# Reading a nanobody interface with a DnaB-like domain

The target is a DNA helicase DnaB-like N-terminal domain-containing protein from Mycoplasmatota.

Target sequence, possibly one domain of the protein: MAKVLPYHREAEQSVLGIIFLDPKEIVSVIDQLNQEDFFEQGHGLIFSAMKDLFQENLKIDYASVAARLEQTQNLERAGGKKYLFQLA

Starting nanobody, numbered sequentially along the chain: QVQLVESGGGLVQAGGSLRLSCAASRRTSTILEMAWFRQAPGKEREFVAKISWSLGTTTYGDSVKGRFTISRDNAEYLVYLQMDSLKPEDTAVYYCAALVIDRTGTRKRLAFYWGQGTQVTVSS

Modelled complex:
Amino acid sequence: MAKVLPYHREAEQSVLGIIFLDPKEIVSVIDQLNQEDFFEQGHGLIFSAMKDLFQENLKIDYASVAARLEQTQNLERAGGKKYLFQLA
Amino acid sequence: QVQLVESGGGLVQAGGSLRLSCAASRRTSTILEMAWFRQAPGKEREFVAKISWSLGTTTYGDSVKGRFTISRDNAEYLVYLQMDSLKPEDTAVYYCAALVIDRTGTRKRLAFYWGQGTQVTVSS
Repeated sequence: MAKVLPYHREAEQSVLGIIFLDPKEIVSVIDQLNQEDFFEQGHGLIFSAMKDLFQENLKIDYASVAARLEQTQNLERAGGKKYLFQLA
Repeated sequence: QVQLVESGGGLVQAGGSLRLSCAASRRTSTILEMAWFRQAPGKEREFVAKISWSLGTTTYGDSVKGRFTISRDNAEYLVYLQMDSLKPEDTAVYYCAALVIDRTGTRKRLAFYWGQGTQVTVSS
């Protein structure tokens, strides 16, 4: 029983990228993932912001996620605007 | 944990077509996206195409756009790559990859899994 453990960072980036590309994709993961399921704290914060926006019936895009992270004082912990733009 | 098995590779003349298939196993993992990558000798692995599992949203690499089509069969856990208008530059090992939510014991984690690859050779 050999186990090949893929690199967590890239997988987490890809999930967030899927949601930025088509925000309706969050429906497929919103009940299956929580902030704590992300290995990198910054990715968990971004997902939590996306989840909050979804539950409030607000659009999810670079601008809204950045604004929410700034409002909660988590933008730098999430990697900053540049990193967030690279994910989007 | 997901196992991926590619098939459909082979030798084809330039201008021809091939259809690659990838079967995913271990249906207890949640598949979020499936993709094809390729690697030619001496080159870095190159993104070819991806498809989201839920909505079927597709994205293609610039070098294959208009010639390749990715599709999926959710019920059978299959993804396909239809390759048309093949060129010698398309010669490579083609890898299937899956982005999943993997549940092992009490934890959840996001992971990529990769197949072993299938050789595609395009002769002029």

All structures and binding effects described here come from computation, not from measurement.

## 1. F112H

What happens when histidine replaces the nanobody's Phe112, in CDR3?

Prediction: The candidate scores level with the starting design, which remains the incumbent. Both rings pack against target Glu10 and Ala11, so this helical surface appears to accept a smaller, more polar side chain.

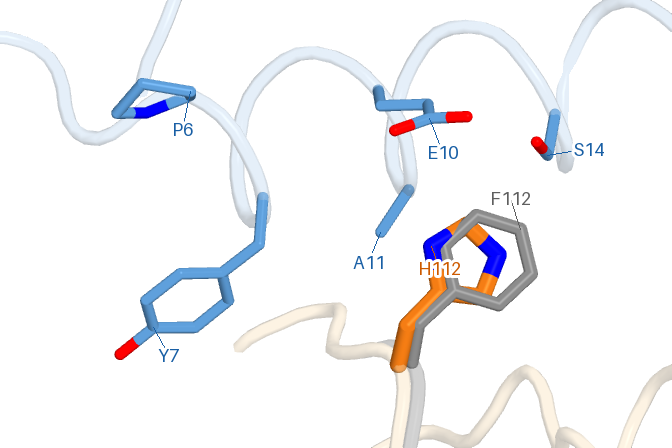
F112H beside target Pro6, Tyr7, Glu10, Ala11 and Ser14, with the old side chain gray, the new one orange and target residues blue. Here and below, any dashes link polar atoms that lie close in one sampled model; the discussion ignores those that don't recur across predictions.

## 2. T104E

How does a negative charge at CDR3 position 104 affect the design?

Prediction: The modelled interaction is essentially unchanged, and threonine stays. Neither residue makes a lasting contact with the target, which probably leaves the added charge little to act on.

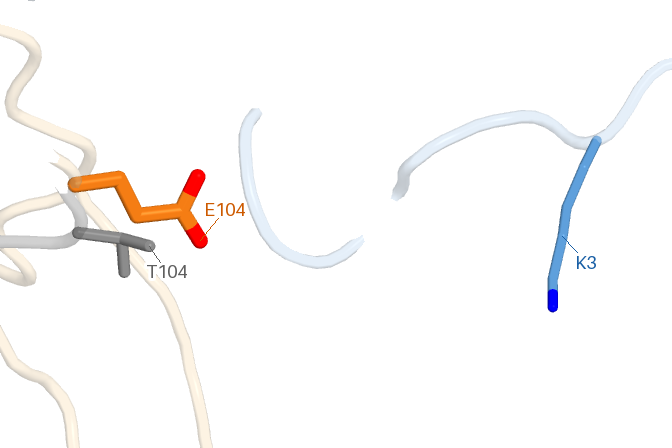
T104E, shown with target Lys3.

## 3. L55I

Does it matter whether CDR2 position 55 holds leucine or isoleucine?

Prediction: The calculation has no real preference, so Leu55 is retained. Both isomers lie against target Lys24 and Glu25. Those charged residues have nonpolar stems, which seem to accommodate either branching pattern.

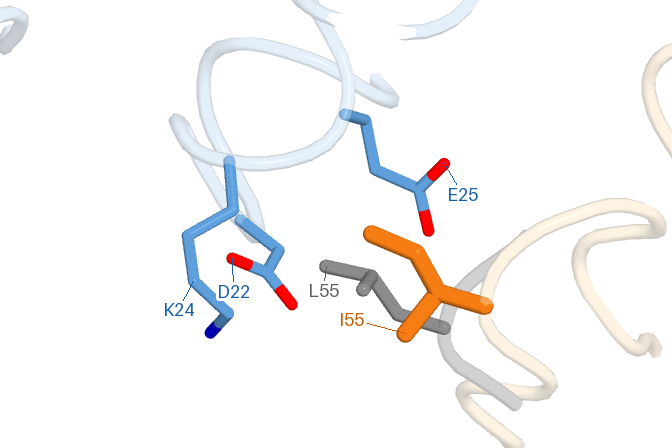
L55I with target Asp22, Lys24 and Glu25.

## 4. K108Q

What follows from exchanging Lys108 in CDR3 for glutamine?

Prediction: The candidate is a far poorer predicted binder and is dropped. Lysine hydrogen-bonds to the backbone of target Gln32, packs against target Asp37 and forms a salt bridge with it. Glutamine keeps the backbone bond and the packing, but offers Asp37 only a neutral hydrogen bond. The positive charge therefore looks like the important feature.

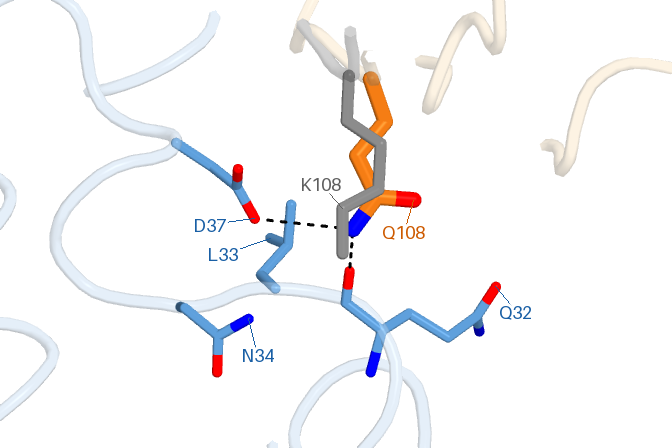
K108Q with target Gln32, Leu33, Asn34 and Asp37.

## 5. I101L

How does leucine compare with isoleucine at position 101 of CDR3?

Prediction: The mutation is strongly disfavored by the calculation, and Ile101 stays. Isoleucine rests against target Gln32 and Leu33, whereas the leucine candidate cannot be placed reliably on the target. Moving the branch away from the backbone may spoil the fit or the loop's shape, but there are no dependable new contacts to confirm this.

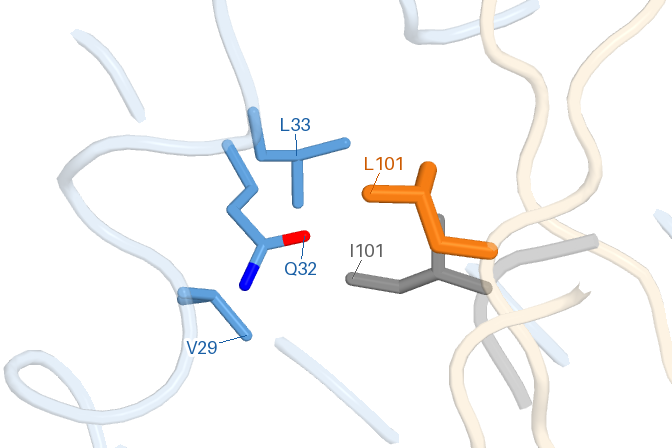
I101L with target Val29, Gln32 and Leu33.

## 6. S54P

What does proline do in place of Ser54 in CDR2?

Prediction: It is expected to hurt binding, so serine is kept. Ser54 only grazes target Glu25 and Ser28. Proline packs against Ser28, and the backbone of nanobody Trp53 gains a hydrogen bond to the same residue. These gains do not explain the decline, though proline's restricted backbone could strain the loop.

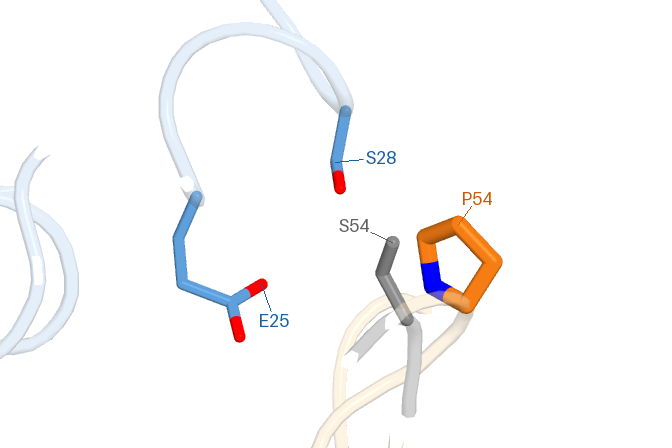
S54P with target Glu25 and Ser28.

## 7. L99R

How does the design respond to arginine at CDR3 position 99?

Prediction: It scores far below the incumbent, which keeps Leu99. Leucine covers Ala11, Ser14 and Val15 on a target helix, and with arginine the model finds no trustworthy binding arrangement. A long, charged side chain is probably ill suited to this small, largely nonpolar patch.

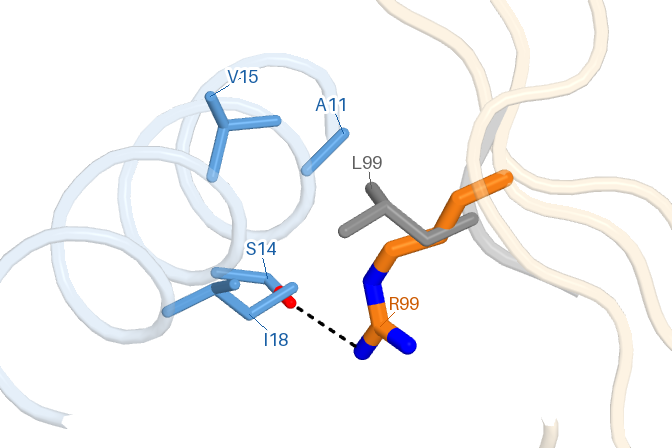
L99R with target Ala11, Ser14, Val15 and Ile18.

## 8. T30S

What is the effect of trimming Thr30 in CDR1 to serine?

Prediction: The modelled interaction gets stronger, and this candidate becomes the incumbent. Threonine hydrogen-bonds to target Gln32, which serine only brushes in this model. Meanwhile, nanobody Arg107 gains a hydrogen bond to the backbone of target Glu36. Losing the methyl group may let the loops settle differently, but the local contacts do not account for the gain.

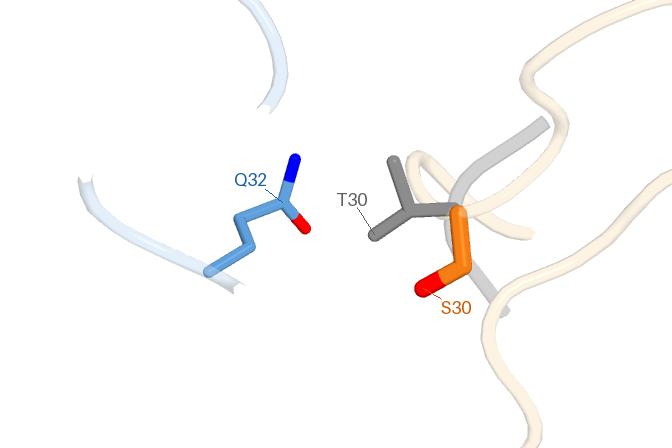
T30S with target Gln32.

## 9. L110M

With Ser30 in place, how does methionine fare at CDR3 position 110?

Prediction: It is favored by the calculation and joins Ser30 in the incumbent. Leu110 packs against target Glu12, Val15, Leu33 and Phe38. Methionine keeps these and also reaches Ala11, while nanobody Leu32 picks up target Val15. A flexible, unbranched chain plausibly fits this mostly hydrophobic site more closely.

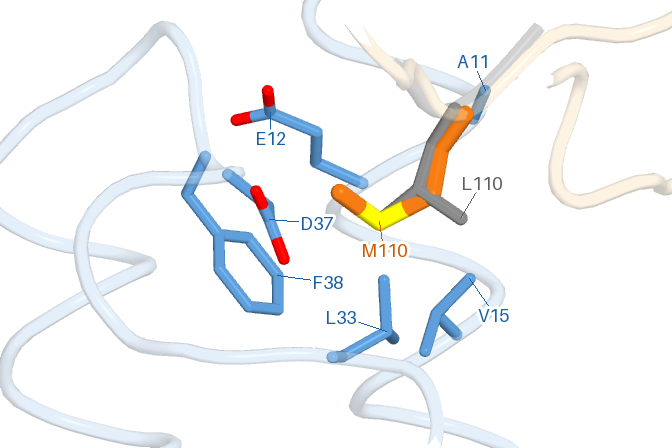
L110M with target Ala11, Glu12, Val15, Leu33, Asp37 and Phe38.

## 10. R107N

What comes of replacing Arg107 in CDR3 with asparagine?

Prediction: The two designs score about alike, and arginine remains. The shorter asparagine loses the hydrogen bond to the backbone of target Glu36 and finds no stable substitute. That bond thus seems dispensable, making it a doubtful explanation for the benefit of T30S.

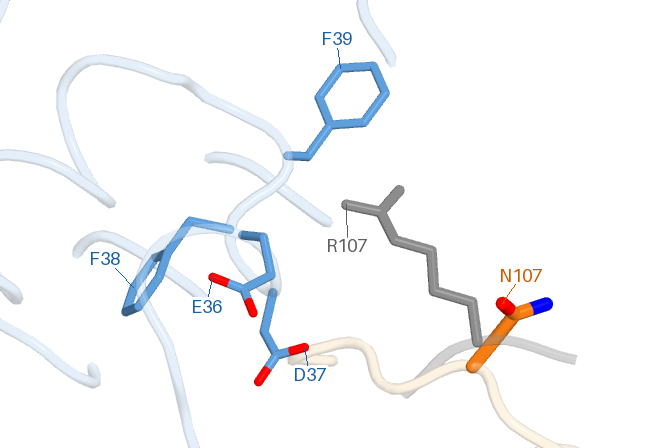
R107N with target Glu36, Asp37, Phe38 and Phe39.

## 11. L32Y

How does tyrosine perform in place of Leu32 in CDR1?

Prediction: The result is a poorer predicted binder, so Leu32 stays. Leucine touches target Val15 and Val29, and tyrosine adds Ile18. Nanobody Glu33 and Lys50 gain hydrogen bonds to target Ser14, and nanobody Ser52 meets Ile18.

However, the nanobody's Leu99 loses Ser14, its Ile101 loses target Gln32, and its Ser30 loses a hydrogen bond that it makes to Gln32 in the incumbent. The bulky ring appears to shift the interface at the expense of more useful contacts.

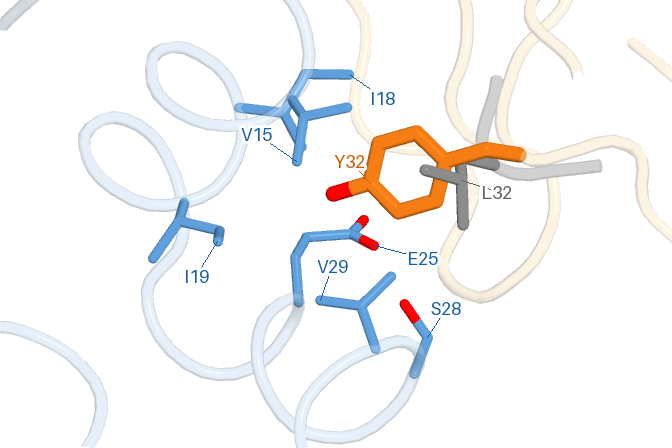
L32Y with target Val15, Ile18, Ile19, Glu25, Ser28 and Val29.

## 12. S52T

What happens when Ser52 in CDR2 becomes threonine?

Prediction: The candidate scores above the incumbent and replaces it, carrying Ser30 and Met110 along. Serine hydrogen-bonds to target Glu25. Threonine preserves that bond and adds packing against both Ile18 and Glu25. Its extra methyl group likely supplies nonpolar contact while the hydroxyl keeps its partner.

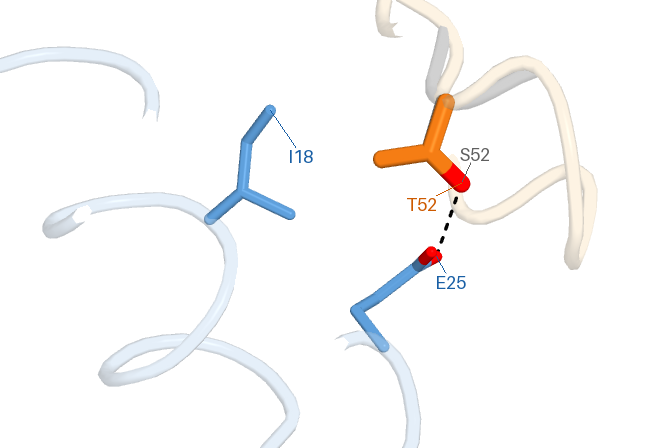
S52T with target Ile18 and Glu25.

## 13. F112I

How does an aliphatic side chain, isoleucine, compare with Phe112 in CDR3?

Prediction: The mutation is expected neither to help nor to hurt, and is not adopted. In this incumbent, phenylalanine lies against target Glu10, Ala11 and Ser14. Isoleucine keeps Glu10 and Ala11, and nanobody Arg109 gains a hydrogen bond to target His8. An aromatic ring seems unnecessary here.

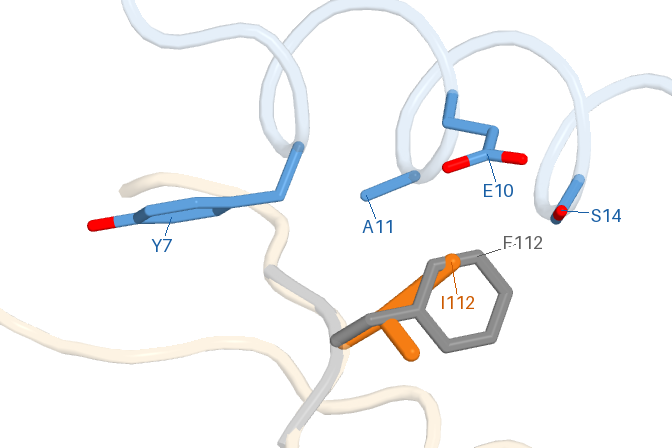
F112I with target Tyr7, Glu10, Ala11 and Ser14.

## 14. A111V

What does enlarging Ala111 in CDR3 to valine do?

Prediction: Computed binding hardly moves, so alanine stays. Alanine skims target Tyr7 and Ala11, and valine skims only Ala11. The added bulk finds no real packing partner.

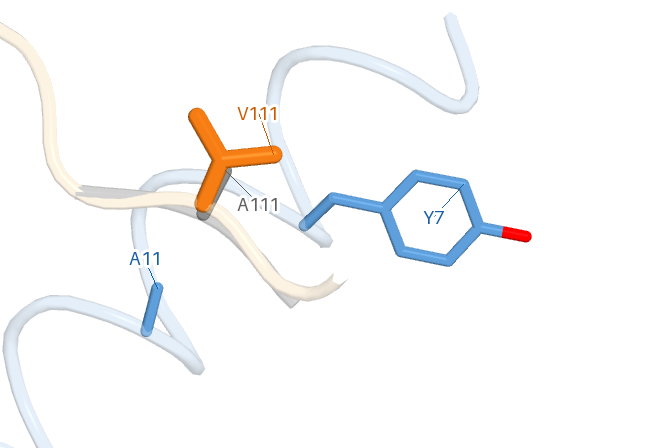
A111V with target Tyr7 and Ala11.

## 15. L99I

How does isoleucine fare in place of Leu99 in CDR3?

Prediction: The modelled interaction gets weaker, and the incumbent stands. Of leucine's target partners, Ala11, Ser14 and Val15, isoleucine retains only Ala11. Nanobody Glu33 moves its packing from target Ile18 to Ser14 and, along with nanobody Lys50, hydrogen-bonds to that serine. The nanobody's Arg103 loses its bond to target Gln32, and its Met110 loses Ala11.

Taken with L99R, this suggests that the site needs leucine's shape as well as its nonpolar character.

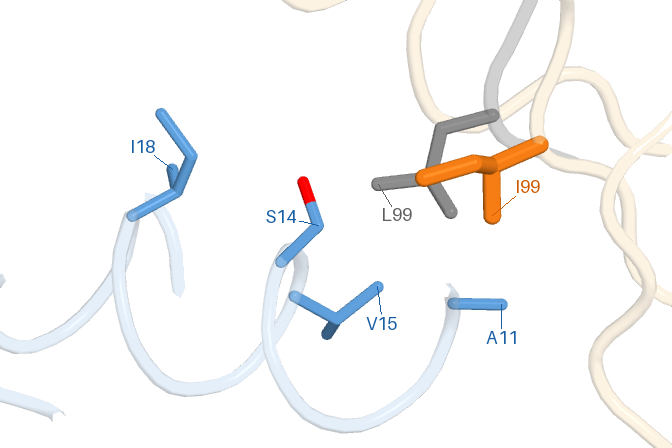
L99I with target Ala11, Ser14, Val15 and Ile18.

## 16. I101V

What results from shortening Ile101 in CDR3 to valine?

Prediction: The candidate scores on a par with the incumbent, so Ile101 is kept. Valine holds on to target Leu33 but gives up Gln32. Nanobody Leu32 also loses target Val29, and nanobody Arg103 loses its hydrogen bond to Gln32, at little apparent cost. Valine and isoleucine both branch at the beta carbon, unlike leucine, so that shape may matter more than length.

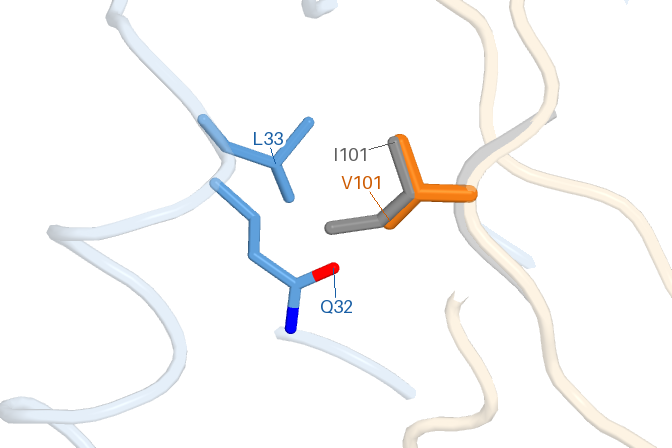
I101V with target Gln32 and Leu33.

## 17. F112W

How does the larger ring of tryptophan compare with Phe112 in CDR3?

Prediction: The calculation favors neither, and phenylalanine remains. Tryptophan keeps the packing on target Ala11 and Ser14, loses Glu10 and adds a hydrogen bond to Ser14. Histidine, isoleucine and tryptophan each match phenylalanine, pointing to a permissive position.

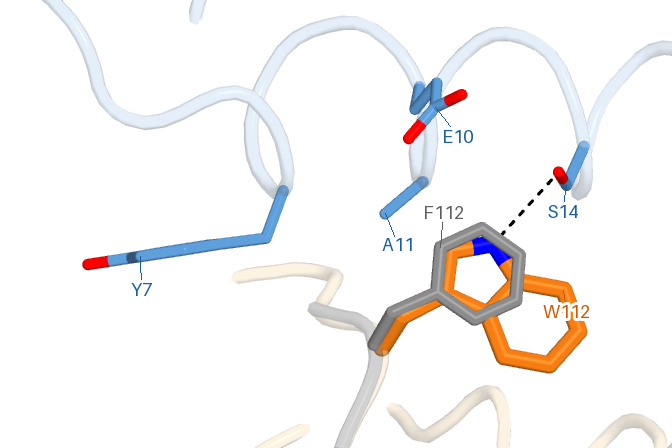
F112W with target Tyr7, Glu10, Ala11 and Ser14.

## The resulting design

The best design combines T30S, L110M and S52T. It is a far better predicted binder than the starting nanobody, and its interface is modelled with confidence.

Final sequence: QVQLVESGGGLVQAGGSLRLSCAASRRTSSILEMAWFRQAPGKEREFVAKITWSLGTTTYGDSVKGRFTISRDNAEYLVYLQMDSLKPEDTAVYYCAALVIDRTGTRKRMAFYWGQGTQVTVSS

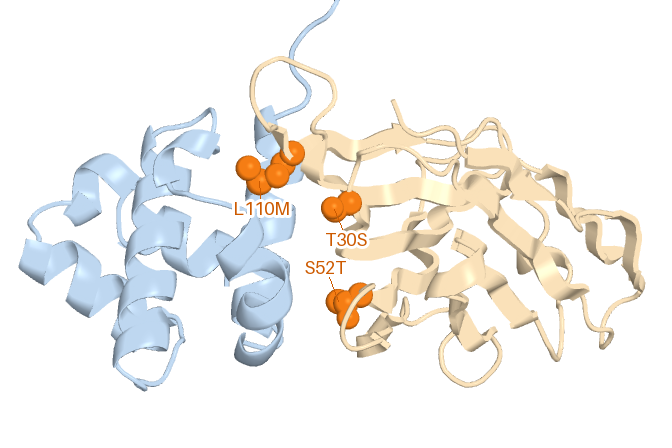
The whole final complex, with the target pale blue, the nanobody pale orange and side chains that differ from the start as orange spheres.

## What this target wants from a binder

The predictions favor well-fitted nonpolar side chains on the target surface formed by Ala11, Val15, Val29, Leu33 and Phe38. On the nanobody, that means leucine at 99, methionine at 110, leucine over tyrosine at 32, and beta-branched isoleucine or valine at 101.

Among polar contacts, they favor a positive charge at nanobody position 108, where lysine pairs with target Asp37. Threonine suits position 52, bonding to target Glu25 while packing on Ile18. Serine is preferred to threonine at position 30, beside target Gln32, though the reason is unclear. Nanobody positions 55, 104, 107, 111 and 112 tolerate the substitutions tried, without benefit.

The calculation argues most strongly against glutamine at 108, arginine at 99 and leucine at 101, and also against isoleucine at 99, tyrosine at 32 and proline at 54. Extra contacts are not enough in themselves: the predictions favor added packing that leaves the central fit and the salt bridge intact.